The binder covered a largely hydrophobic surface, formed by a helix and nearby loops, on a lipocalin/cytosolic fatty-acid binding domain-containing protein from Daphnia. All structures and outcomes described here came from computational prediction, not from experiment.

Target sequence: MTKFEGTFTNFKNEKLDEFYSAIGIPWVARKMMTASSPTIEISKKDDKWTIKTSTLMSSTSNTFQLGEEYEETMMGGRSIKNTATVEDNKMTISSQSDRGKSQRVMEFSDDGFIMTMTHEKTDIVAVRHFKRT

Starting sequence of the 93-residue minibinder: SVKDKAIERIEQLISLFKEIGASDDALEMAFQVRGIVRAMEEQASLEALLSVLDRMLEKAEEVKENPEKLDKAIKPAQDRIIFILMLYYRSQN

Binder helix 2 met the target around Trp27, with Asp25 forming a salt bridge to target Arg30 and Gln32 hydrogen-bonding to the backbone of target Trp27 and Val28. Binder helix 4 lay across target Trp27, Val28, Met32, Leu56 and Met57. Each design was built on the running best and compared with it.

Introduced into the starting binder, D79K and I82V were a neutral change for predicted binding. In helix 4, position 79 had no stable contact with the target as either residue. The smaller Val82 lost target Val28 but kept Trp27, Lys31 and Met32. The starting design remained the running best.

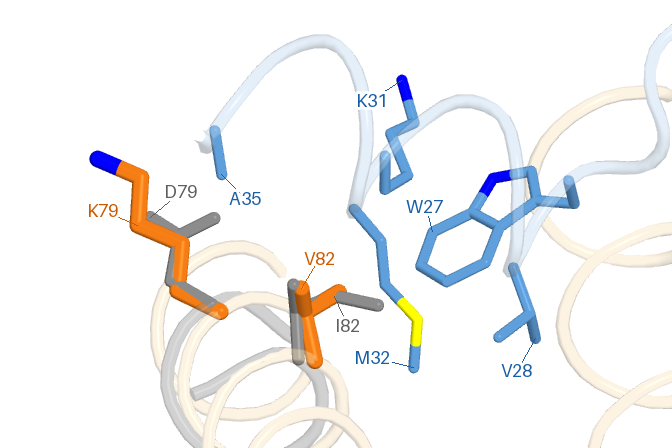
I82V and D79K near target Trp27, Val28, Lys31 and Met32, with old side chains gray, new ones orange and target residues blue. Only one of the repeated predictions is pictured each time, with dashes for its possible hydrogen bonds; the text counts only contacts that most of the models share.

L85Y and M86L were examined next. Predicted binding was greatly diminished. In helix 4, Leu85 had touched target Val28, and Met86 had reached target Met32, Ala35, Leu56 and Met57. The variant could not be placed reliably on the target, leaving no contacts to explain the loss, and it was discarded.

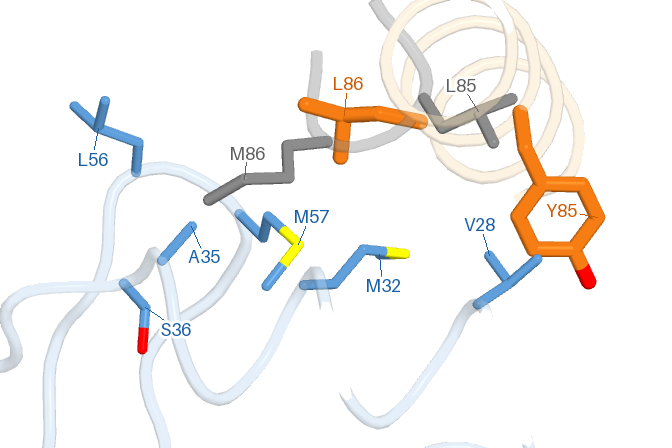
L85Y and M86L near target Val28, Met32, Leu56 and Met57.

With Q78E and N93S, affinity was expected to stay about the same. Glu78 rested against target Trp27 as glutamine had. At the binder's tip, Ser93 only grazed target Met57, losing asparagine's backbone hydrogen bond, and binder Asp25 lost its hydrogen bond to Trp27. Neither bond appeared essential, and neither substitution was kept.

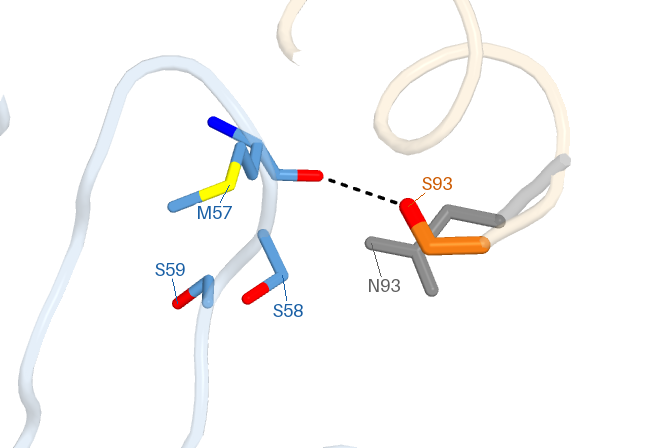
N93S beside target Met57, Ser58 and Ser59.

D25E and Q32M, both in helix 2, were a large setback for predicted binding and were dropped. No dependable pose emerged. Glutamate lengthened the side chain that had bonded to target Trp27 and Arg30, while methionine could not reproduce glutamine's hydrogen bonds to the target backbone. Either might have been responsible.

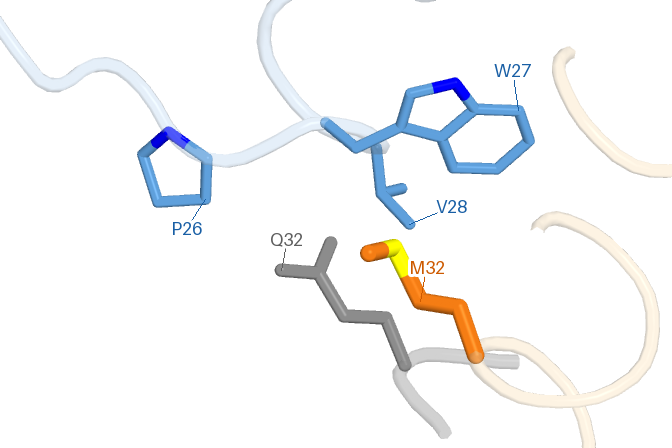
Q32M beside target Pro26, Trp27 and Val28.

Q32M was then examined with R90E. Modelled binding was sharply diminished, and the pair was rejected. Besides removing the polar group at binder position 32, it reversed the charge of Arg90, which had lain against target Leu56. The pose was again uncertain, but the repeated loss cast suspicion on the shared methionine.

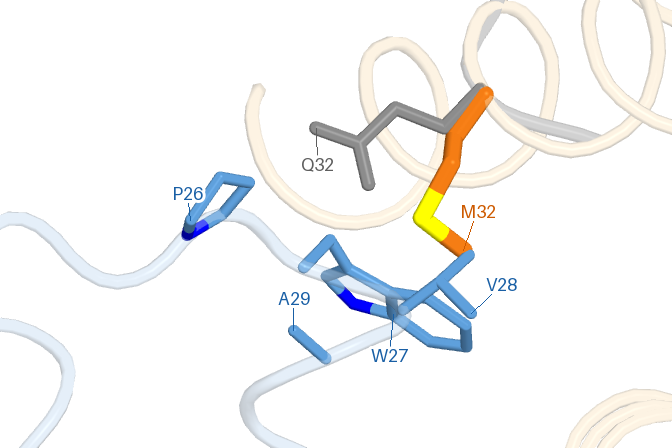
Q32M laid onto the earlier design's pose, near target Pro26, Trp27 and Val28.

With D25G and M86Q, affinity was expected to fall steeply. Glycine removed the carboxylate paired with target Arg30, and glutamine put a polar amide against the hydrophobic target Met32, Leu56 and Met57. Both were plausible liabilities, though no trustworthy pose was obtained, and the running best was unchanged.

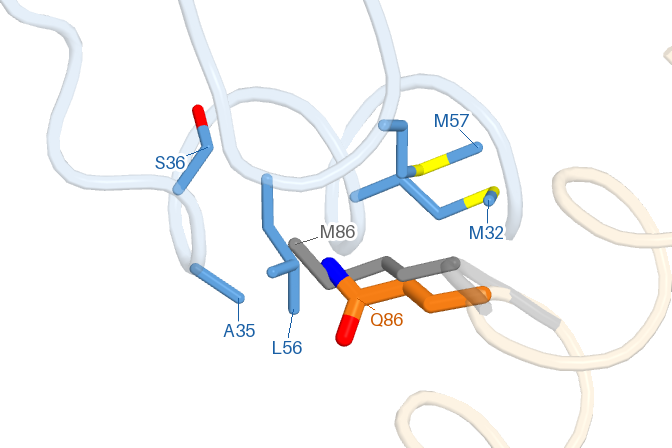
M86Q near target Met32, Ala35, Leu56 and Met57.

Introduced together, Q32D and I82V were an improvement for predicted binding. Asp32 kept the backbone hydrogen bonds to target Trp27 and Val28 and also packed against Val28, while Val82 touched only Trp27 and Lys31. Binder Asp25 gained a salt bridge to target Lys31, and binder Glu28 lost its bond to the Trp27 backbone. A short carboxylate suits the exposed amide groups at the start of a helix, which might explain the gain, although Q32D was not tested alone. This design became the running best.

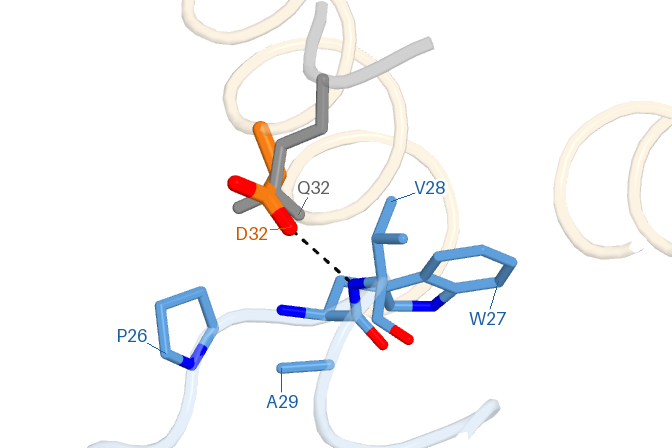
Q32D beside target Pro26, Trp27, Val28 and Ala29.

G21N and M86L were examined on this background. Predicted binding was essentially unaffected. Position 21, in a binder loop, made no lasting contact before or after. Leu86 kept target Met57 but lost Met32, apparently at little cost. The pair was not carried forward.

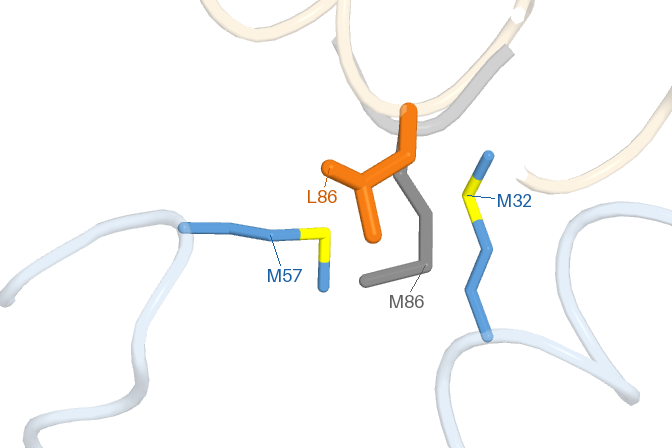
M86L near target Met32 and Met57.

With D32E and V82L, affinity was expected to decrease. Glu32 retained aspartate's contacts, and Leu82 added target Val28. However, binder Met86 lost target Met32, and binder Asp25 came close to the like-charged target Asp17. The longer side chains may have shifted the fit, and both were set aside.

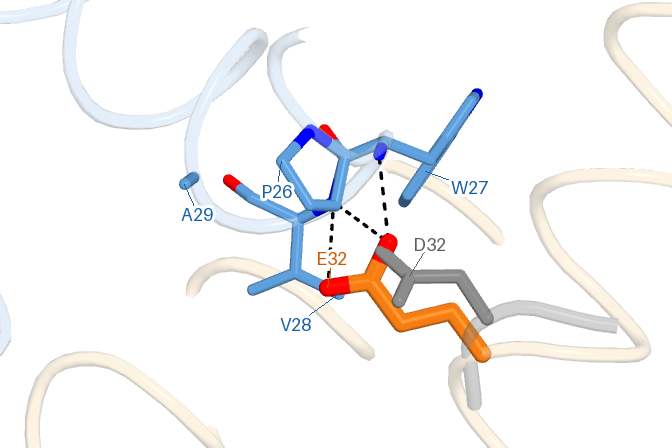
D32E beside target Pro26, Trp27 and Val28.

Introduced into the binder carrying Asp32 and Val82, L85Y and M86L were an improvement for predicted binding. Tyr85 touched target Met32 as well as Val28, and Leu86 added Leu56 to Met32 and Met57. Binder Tyr89 left Met32, packed against target Met75 and hydrogen-bonded to the backbone of Gly76. The Asp25 bridge to target Lys31 and the Asp32 packing on target Val28 were lost. The same pair had fared badly in the starting design, so its value evidently depended on the earlier changes. This design became the running best.

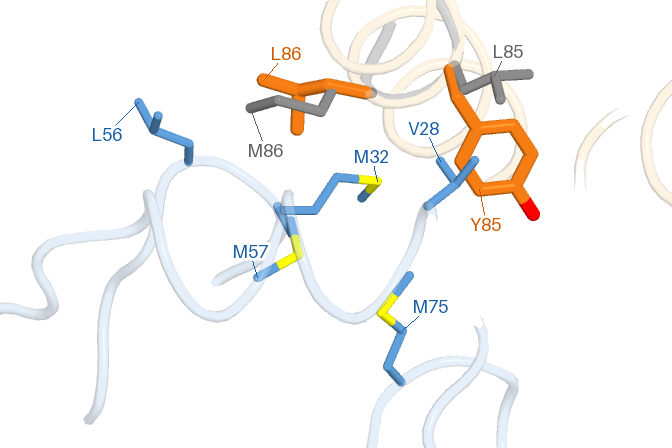
L85Y and M86L among target Val28, Met32, Leu56, Met57 and Met75.

Q78Y and Y89M were examined in helix 4. Computed binding was greatly diminished, and neither was kept. The first put a bulky ring beside target Trp27, and the second removed the tyrosine that had reached target Met75 and Gly76. Without a credible pose, their effects could not be separated.

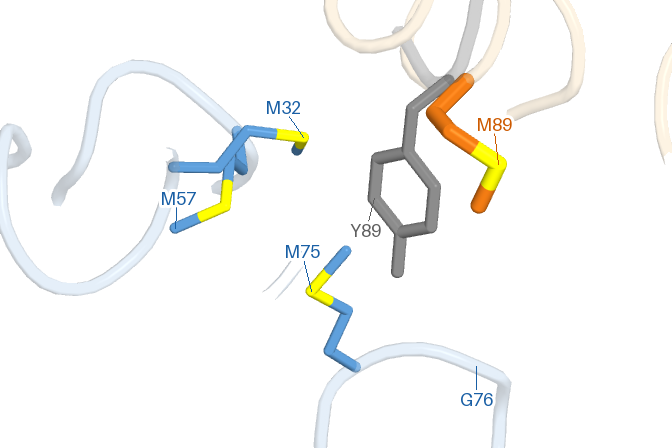
Y89M laid onto the earlier design's pose, near target Met57, Met75 and Gly76.

With M56L and Y85L, affinity was expected to decrease. Binder position 56, in helix 3, had no stable target contact either way. Leu85 kept target Val28 but lost Met32, while binder Tyr89 returned to Met32 and lost its bond to Gly76. This suggested that Tyr85, which was retained, covered Met32 and freed Tyr89 to reach farther.

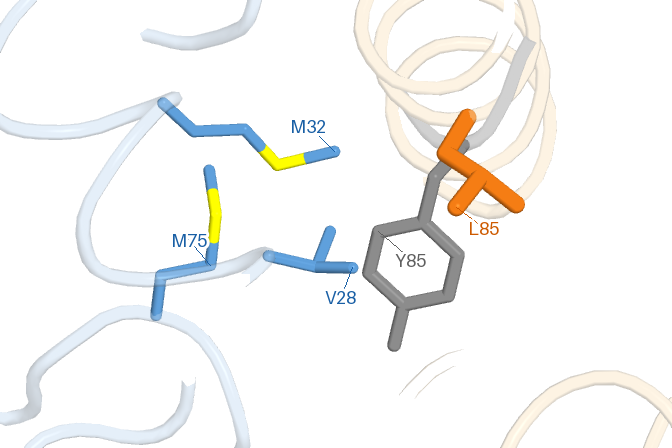
Y85L near target Val28, Met32 and Met75.

Introduced into the running best, D32E and L86M were a major setback for predicted binding and were discarded. Glu32 touched target Pro26 and Val28 but lost Trp27 and the backbone hydrogen bonds. Met86 kept target Met32 but lost Leu56 and Met57, so both binder helices gave up contacts.

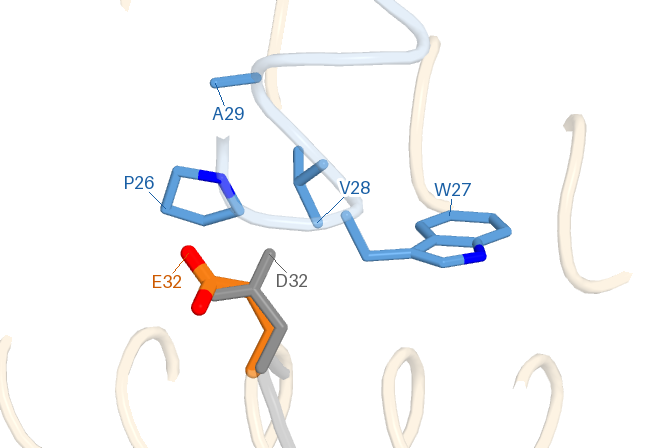
D32E near target Pro26, Trp27, Val28 and Ala29.

M29E and R90K were examined together. Predicted binding was strongly diminished, and the running best stood. Binder Met29 had packed against target Trp27, and Arg90 had come to hydrogen-bond to the backbone of target Leu56. A charge against the tryptophan ring or the loss of arginine's guanidinium could have been costly, but the pose was too uncertain to tell.

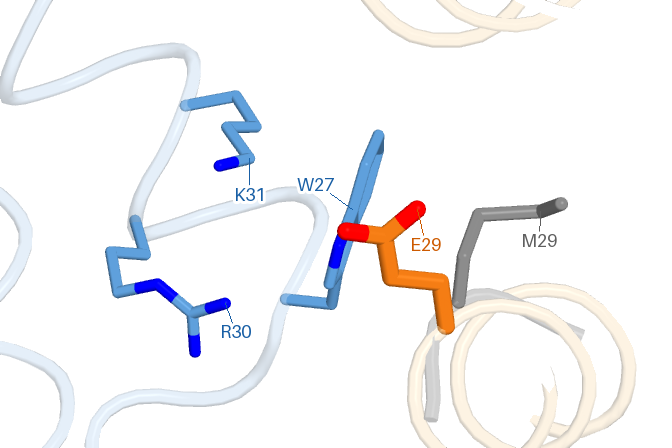
M29E laid onto the earlier design's pose, near target Trp27, Arg30 and Lys31.

With D32F and Q78K, affinity was expected to drop sharply. Phenylalanine could not accept the backbone hydrogen bonds that had anchored binder Asp32, and lysine added positive charge beside target Trp27. No reliable placement was found, and both substitutions were rejected.

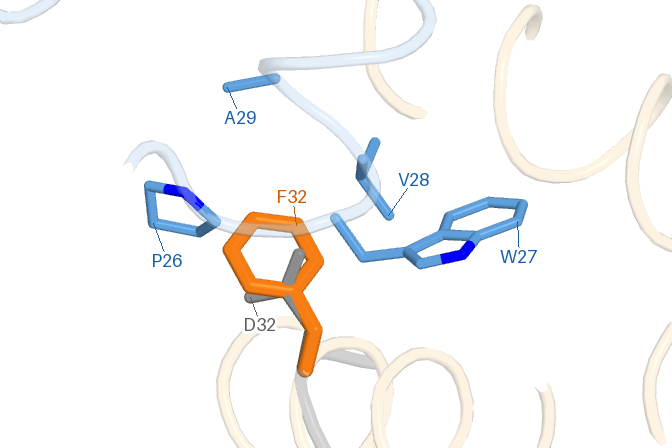
D32F laid onto the earlier design's pose, near target Pro26, Trp27 and Val28.

D32E and L86Y were a large setback for modelled binding and were not kept. Glu32 preserved aspartate's contacts this time, and Tyr86 held target Met32 and Met57 but lost Leu56. These modest changes did not account for the size of the decline.

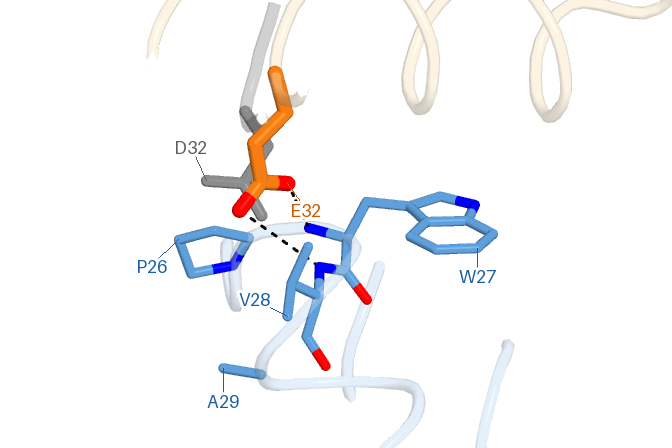
D32E alongside target Pro26, Trp27 and Val28.

E28Q and D32I were examined in helix 2. Predicted binding was greatly diminished. Glutamine removed the charge with which binder Glu28 had paired with target Arg30, and isoleucine offered no acceptor for the backbone of target Trp27 and Val28. The pose was unresolved, so either could have contributed, and neither was adopted.

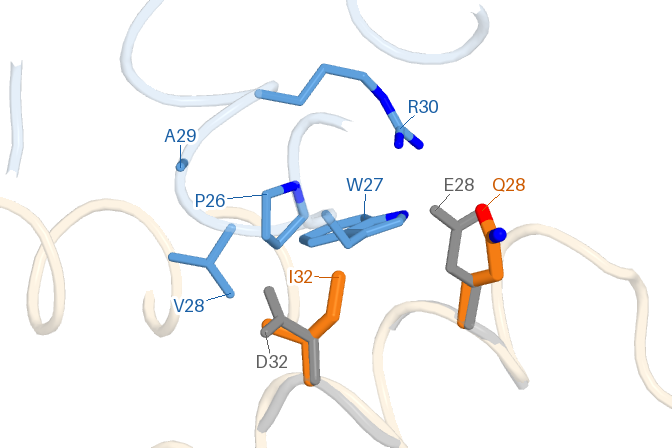
E28Q and D32I laid onto the earlier design's pose, near target Trp27, Val28 and Arg30.

The best design overall carried Q32D, I82V, L85Y and M86L. It had a confidently modelled interface and was predicted to bind far better than the starting design.

Final sequence: SVKDKAIERIEQLISLFKEIGASDDALEMAFDVRGIVRAMEEQASLEALLSVLDRMLEKAEEVKENPEKLDKAIKPAQDRIVFIYLLYYRSQN

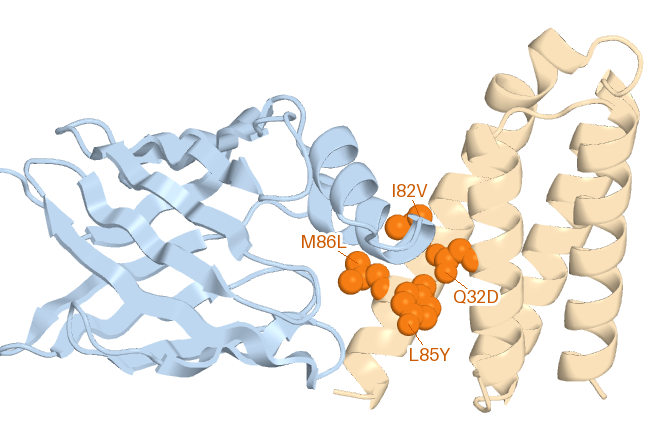
The final complex, with the target pale blue, the binder pale orange and side chains differing from the start as orange spheres.

The predictions favored a binder with a short hydrogen-bond acceptor at position 32, preferably aspartate, facing the backbone of target Trp27 and Val28. In the best design, acidic Asp25 and Glu28 paired with target Arg30, while binder Met29, Gln78 and Val82 surrounded target Trp27 and binder Ile36 covered Val28. With Asp32 and Val82 in place, the models favored tyrosine at binder position 85 over target Val28 and Met32, together with leucine at 86 against Met32, Leu56 and Met57. Binder Tyr89 and Arg90 extended the interface by bonding to the backbone of target Gly76 and Leu56, respectively.

The clearest things to avoid were hydrophobic residues and glutamate at binder position 32, which were predicted to weaken binding in every pairing. Glutamine or tyrosine at 86, a charge at 29, and replacement of Asp25, Glu28, Tyr89 or Arg90 also accompanied large predicted losses, although always with a second substitution. Binder positions 21, 79 and 93 appeared tolerant of the changes tried.